Shaping a nanobody against the toxin RelE

How does a binder grip a surface where greasy side chains, charges and backbone groups lie side by side? That is the problem posed by the addiction module toxin RelE from Nanoarchaeota, here possibly a single domain of it. The site combines an N-terminal strand with helical residues, mixing hydrocarbon with acids and bases. Polar groups that give up water need new partners, while nonpolar ones need a close fit.

The target sequence is: MFTIEYTDKVNKFLDKVKNRDPILYKSIVRKIEQIEESPYRFKPLRYDLKHYRRVHVKEPFVLVYKIDEKNRKIIIIDIDHHDKIYKKRFE

The starting nanobody is: QVQLQESGGGLVQAGGSLRLSCAASGRTSNVNGIGWFRQAPGKEREFVATVRRLGDIKVYADFVKGRFTLSRDNAKNMVYLQMNSLKPEDTAVYYCGASQYARIVTRPEDYAYWGQGTQVTVSS

This is the structural model for those sequences.
Amino acid sequence: MFTIEYTDKVNKFLDKVKNRDPILYKSIVRKIEQIEESPYRFKPLRYDLKHYRRVHVKEPFVLVYKIDEKNRKIIIIDIDHHDKIYKKRFE
Amino acid sequence: QVQLQESGGGLVQAGGSLRLSCAASGRTSNVNGIGWFRQAPGKEREFVATVRRLGDIKVYADFVKGRFTLSRDNAKNMVYLQMNSLKPEDTAVYYCGASQYARIVTRPEDYAYWGQGTQVTVSS
């Protein structure tokens, strides 16, 4: 079973959205539950970034996560608008 | 890297109430759940109640039967266990634990961080 860790950006986003957009918040929670159950369920962010995966949440938001198999850890990296996600650099 | 501190234990007569507090400090942004467990002398640590950070989902052990209520104060990084209608059988050391799993977990081995415990004694 994988543990789940959040970046500071994601934690701040979740705190903001919880009351301001409950539908988005619930969508994010549901997707994180699915990620924990089946980490490879959702598509890679890019074909050359196999450890980075993405899932659509409430339009237009995308959630990006990383699988650290060695440490049995999932890192929720970012949640942002679709357009901004695909312009960002991931390593 | 998470420190937990319980408080609010004590001696109370049967039928009475106590409110336990669990204060979390350190790297609390990675805490996905806070659970309460109890341990009576000669017994294993037993699940009492837990709250999942995402969605504020609360789960109680069957023996609670509505007598205990969890609440959270996120601004203070506090979780509270209101214990009402206390019975002598509730006498134990109560521990709060922190989990890094996003799902609800109820086994002690699924909790990575623990407080030192607070004694609750219910006299008949």

Residues are numbered sequentially along each chain, without an antibody numbering scheme. All structures and outcomes here are computed predictions, unconfirmed by experiment. Each trial makes one substitution in the reference, the best design so far, beginning with the starting nanobody.

What does p.Arg52Tyr do in the binder's CDR2? The design ranks far lower. Arg52 forms a salt bridge with the target's Glu33, whereas the tyrosine variant cannot be placed reliably on the target. A neutral ring presumably cannot replace that charge pairing, so arginine stays.

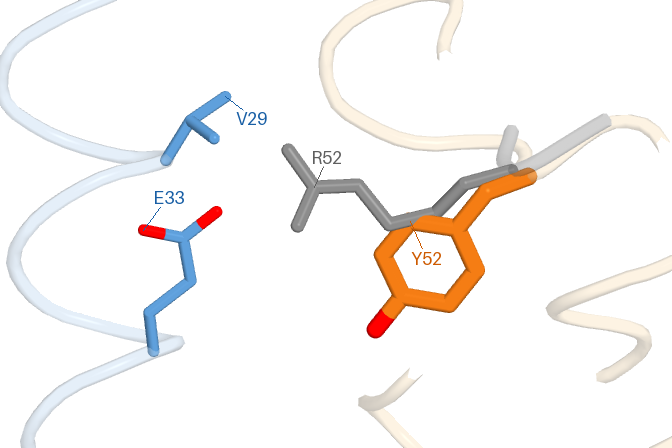
The substitution p.Arg52Tyr near target Val29 and Glu33, with the old side chain gray, the new one orange and target residues blue. In every panel, a dashed line is a polar contact in that particular model; the text counts only contacts that most of the models share.

And p.Gly55Leu, in the same loop? The modelled interaction gets much stronger. Glycine offers only a backbone hydrogen bond to the target's Tyr25. Leucine keeps it and packs against Tyr25 and Val29, probably covering nonpolar surface that glycine leaves bare. The binder's Asn32 also gains a hydrogen bond to target Tyr6. This design becomes the reference.

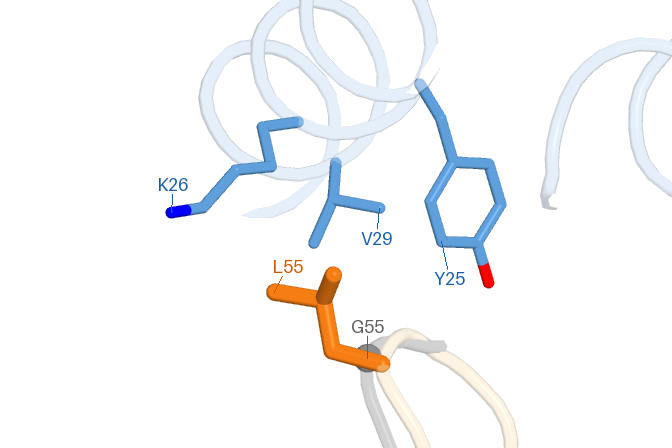
The substitution p.Gly55Leu with target Tyr25, Lys26 and Val29.

How does CDR1 respond to p.Asn32Lys? The variant falls far below the reference. Asn32 hydrogen-bonds to the backbone of target Ile4 and to Tyr6, against which it also rests. With lysine, no credible complex emerges. An amide both donates and accepts hydrogen bonds, a role that a long, charged donor seems unable to fill.

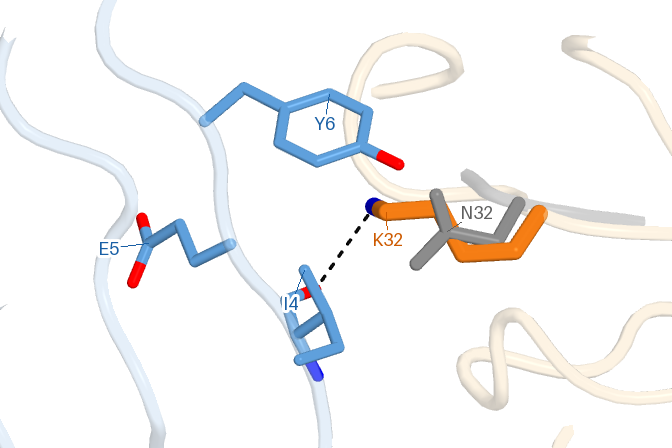
The substitution p.Asn32Lys with target Ile4, Glu5 and Tyr6.

What follows from p.Tyr101His in CDR3? The modelled interaction gets weaker. Tyr101 lies across the target's Met1, Phe2 and Thr3. Histidine packs only against Met1, though it adds a hydrogen bond to the Phe2 backbone. That bond apparently does not repay the coverage lost with a smaller, more polar ring, and tyrosine remains.

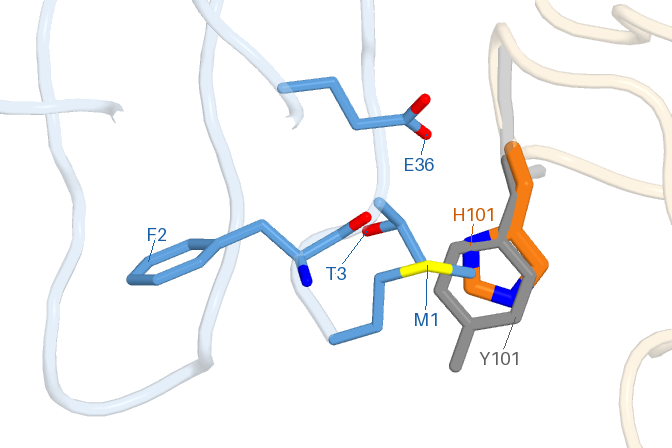
The substitution p.Tyr101His with target Met1, Phe2, Thr3 and Glu36.

Does p.Ser29Asn in CDR1 make a difference? The ranking is essentially unchanged. In the reference, serine only grazes the target's Tyr6 and Asn11, and asparagine does the same. Neither small polar residue appears to contribute much here, and the reference keeps serine.

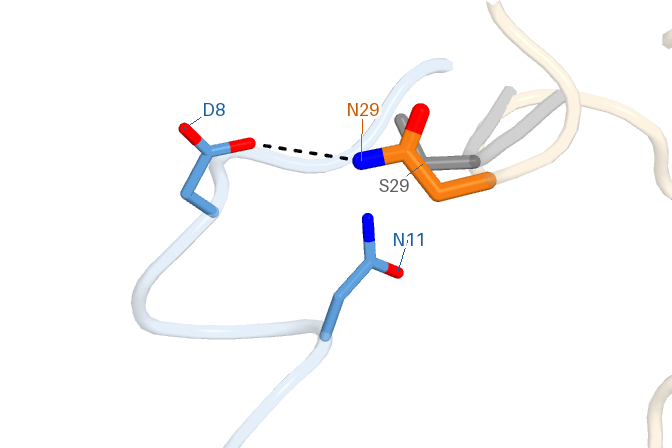
The substitution p.Ser29Asn with target Asp8 and Asn11.

What about p.Asn32Ser, back in CDR1? It ranks far lower. Serine merely brushes target Ile4 and Tyr6, probably too short to make asparagine's hydrogen bonds. CDR2 contacts shift too: the binder's Leu54 takes over packing on Tyr6 from Arg53 and the backbone bond to Tyr25 from Leu55, while losing target Ile32. Asparagine is retained.

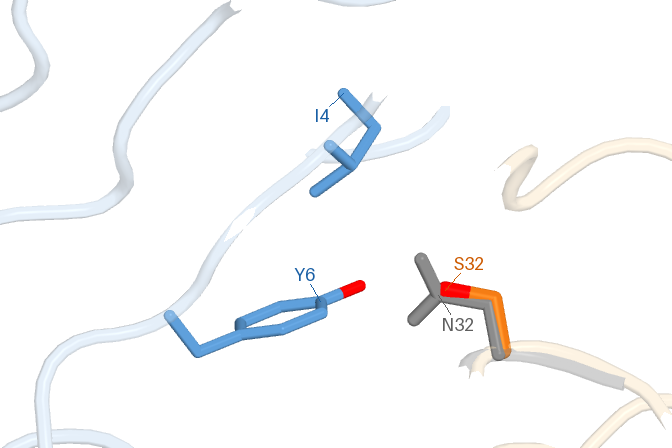
The substitution p.Asn32Ser with target Ile4 and Tyr6.

How does p.Tyr101Leu fare in CDR3? The modelled interaction gets much weaker. Leucine touches the target's Met1 and Glu36 but gives up tyrosine's packing on Phe2 and Thr3, and the binder's Leu54 loses target Ile32. Hydrophobicity alone looks insufficient, perhaps because a branched chain cannot spread over this stretch as a flat ring does.

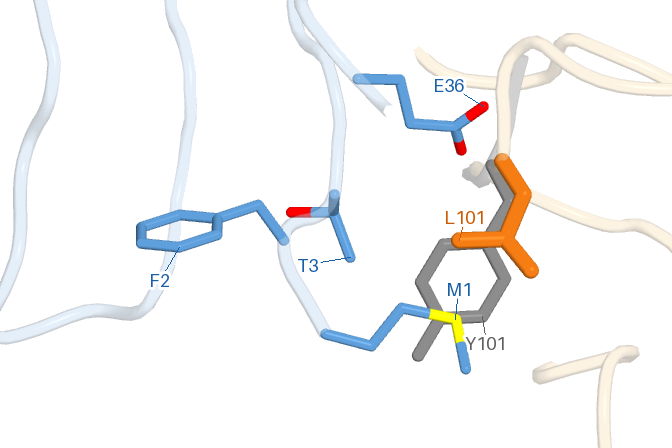
The substitution p.Tyr101Leu with target Met1, Phe2, Thr3 and Glu36.

What comes of p.Leu54Ala in CDR2? This design ranks well below the reference, by a large margin. Leucine reaches the target's Val29 and Ile32, alanine only Val29. Although the binder's Leu55 picks up target Lys26, its Asn32 and Arg53 stop packing on Tyr6, and its Ala102 leaves Ile4. The longer side chain may support the fit of all three loops, and it stays.

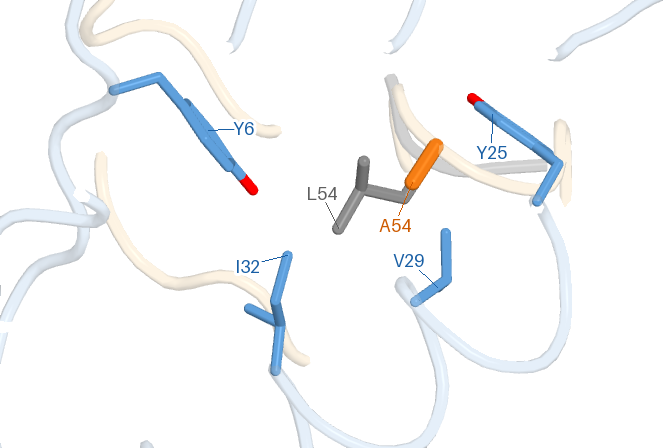
The substitution p.Leu54Ala with target Tyr6, Tyr25, Val29 and Ile32.

Where does p.Tyr101Phe leave the design? It ranks about level with the reference. Phenylalanine covers target Met1, Phe2 and Thr3 just as tyrosine does, suggesting that the six-membered aromatic ring matters and the hydroxyl is dispensable. With nothing clearly gained, tyrosine is kept.

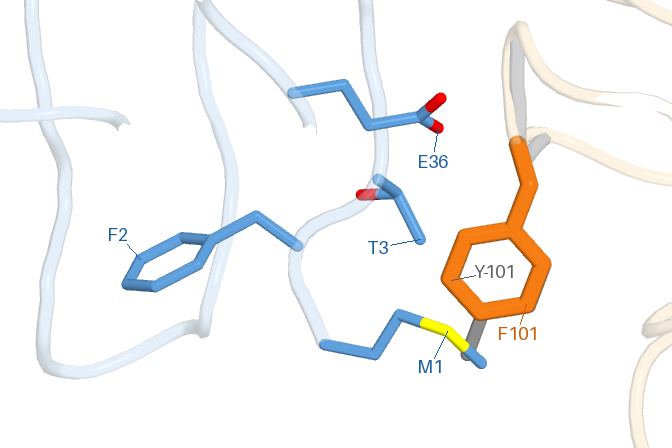
The substitution p.Tyr101Phe with target Met1, Phe2, Thr3 and Glu36.

What happens with p.Asn32Arg? The ranking drops sharply. In place of asparagine's bonds to target Ile4 and Tyr6, there is no dependable binding arrangement to inspect. Taken with lysine and serine, this suggests that the binder's position 32 needs a neutral polar group with just the right reach.

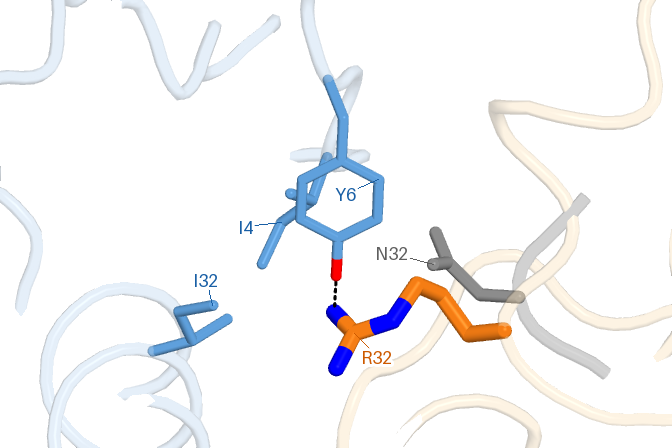
The substitution p.Asn32Arg with target Ile4, Tyr6 and Ile32.

And p.Arg52Ile in CDR2? It ranks far lower. Isoleucine cannot form arginine's salt bridge to target Glu33, and the prediction settles on no convincing complex. Both uncharged replacements fare badly, which points to a need for arginine's charge, its reach, or both.

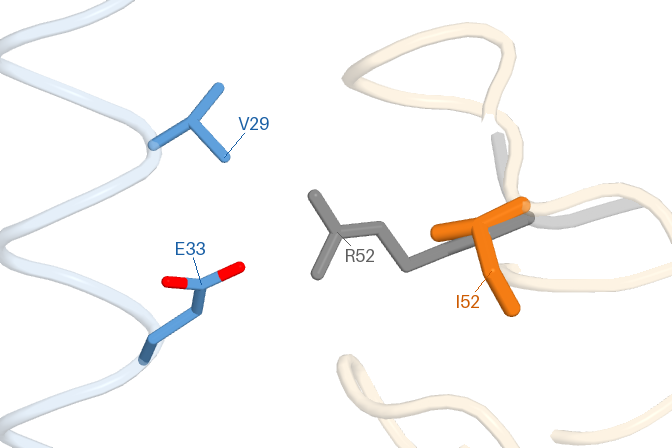
The substitution p.Arg52Ile with target Val29 and Glu33.

What is the effect of p.Ala102Leu in CDR3? The modelled interaction gets stronger. Alanine packs against target Ile4, whereas leucine lies against Ile32 and Glu33, and both hydrogen-bond to Glu36 through their backbone. In CDR2, Leu54 trades target Ile32 for Tyr6, against which Arg53 no longer packs. The larger hydrocarbon plausibly fills the space beside the helix better. This becomes the reference, carrying both Leu55 and Leu102.

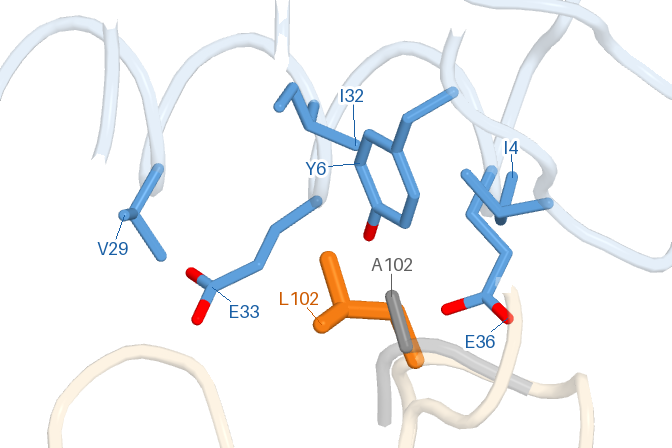
The substitution p.Ala102Leu with target Ile4, Tyr6, Val29, Ile32, Glu33 and Glu36.

How does this reference take p.Tyr101Glu? The variant ranks far lower. Tyrosine's packing over target Met1, Phe2 and Thr3 gives way to a complex too uncertain to interpret. Glutamate lacks the ring, and its charge may also be unwelcome near the target's Glu36.

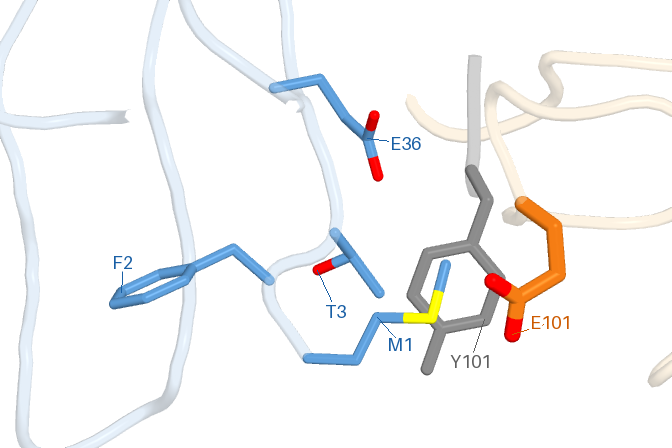
The substitution p.Tyr101Glu with target Met1, Phe2, Thr3 and Glu36.

What does p.Leu54Arg bring to CDR2? The ranking hardly moves. Arginine preserves leucine's packing on target Tyr6 and Val29, adds Leu14, and hydrogen-bonds to Tyr6, Asn11 and Tyr25, while the binder's Leu55 loses its backbone bond to Tyr25. The longer contact list does not explain the tie, although the cost of taking a charge out of water may offset the gains. Leucine stays.

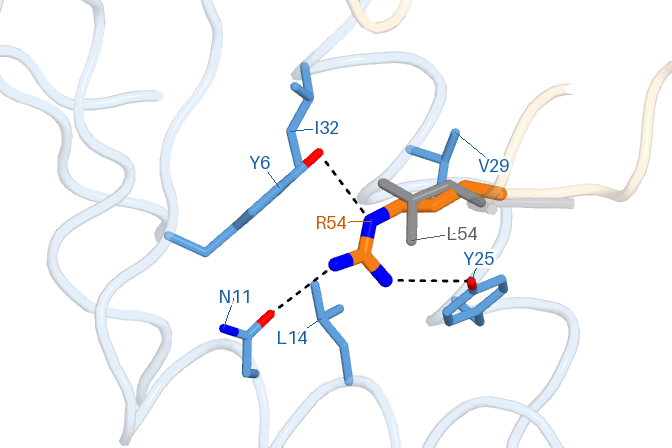
The substitution p.Leu54Arg with target Tyr6, Asn11, Leu14, Tyr25, Val29 and Ile32.

How about p.Leu102Asp in CDR3? The modelled interaction gets much weaker. Leucine packs against target Ile32 and Glu33 and bonds to Glu36 through its backbone, but the aspartate variant finds no reliable placement. A carboxylate probably suits neither the greasy isoleucine nor the two glutamates, so leucine is retained.

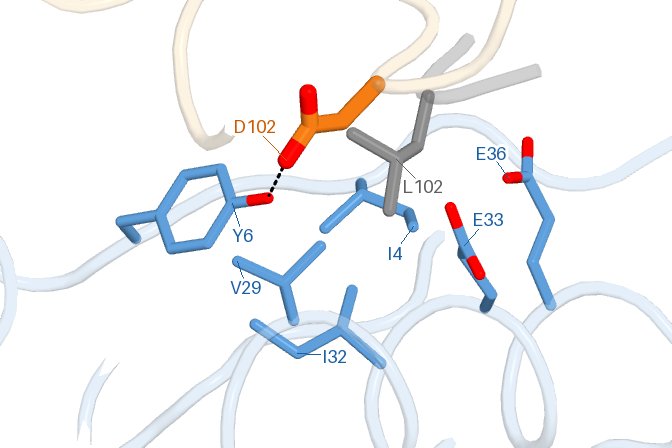
The substitution p.Leu102Asp with target Ile4, Tyr6, Val29, Ile32, Glu33 and Glu36.

Does p.Gln100Arg, also in CDR3, change the picture? The two designs rank about equally. Both residues rest against target Thr3 and form a backbone-to-backbone hydrogen bond with Ile4. That bond needs no particular side-chain tip, which may explain the tolerance. Glutamine stays.

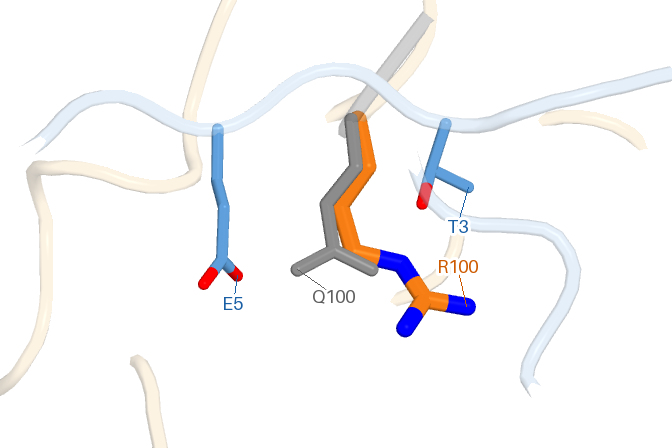
The substitution p.Gln100Arg with target Thr3 and Glu5.

The best design overall carries p.Gly55Leu and p.Ala102Leu. It ranks far higher than the start, and its interface is predicted with confidence.

Its sequence is: QVQLQESGGGLVQAGGSLRLSCAASGRTSNVNGIGWFRQAPGKEREFVATVRRLLDIKVYADFVKGRFTLSRDNAKNMVYLQMNSLKPEDTAVYYCGASQYLRIVTRPEDYAYWGQGTQVTVSS

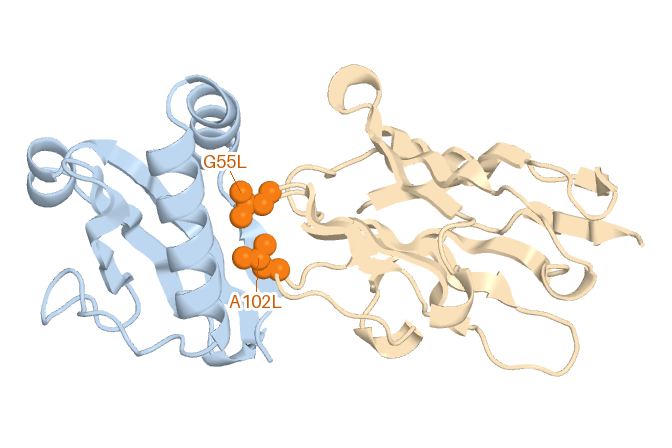
The whole final complex, with the target pale blue, the binder pale orange and the side chains that differ from the start as orange spheres.

So what does this target want from a binder? Along its N-terminal stretch, the predictions favor asparagine at binder position 32, bonding to target Ile4 and Tyr6, and tyrosine or phenylalanine at 101, covering Met1 through Thr3. Against the helix, they favor arginine at 52 to pair with Glu33, leucine at 55 against Tyr25 and Val29, and leucine at 102 against Ile32 and Glu33. Position 54 appears to need a substantial side chain, leucine or arginine, reaching Tyr6 and Val29. Positions 29 and 100 tolerate the one alternative tried at each.

The same predictions argue against uncharged replacements at 52, longer or shorter side chains at 32, trimming 54 to alanine, histidine or leucine at 101, and acids at 101 or 102, close to the target's glutamates.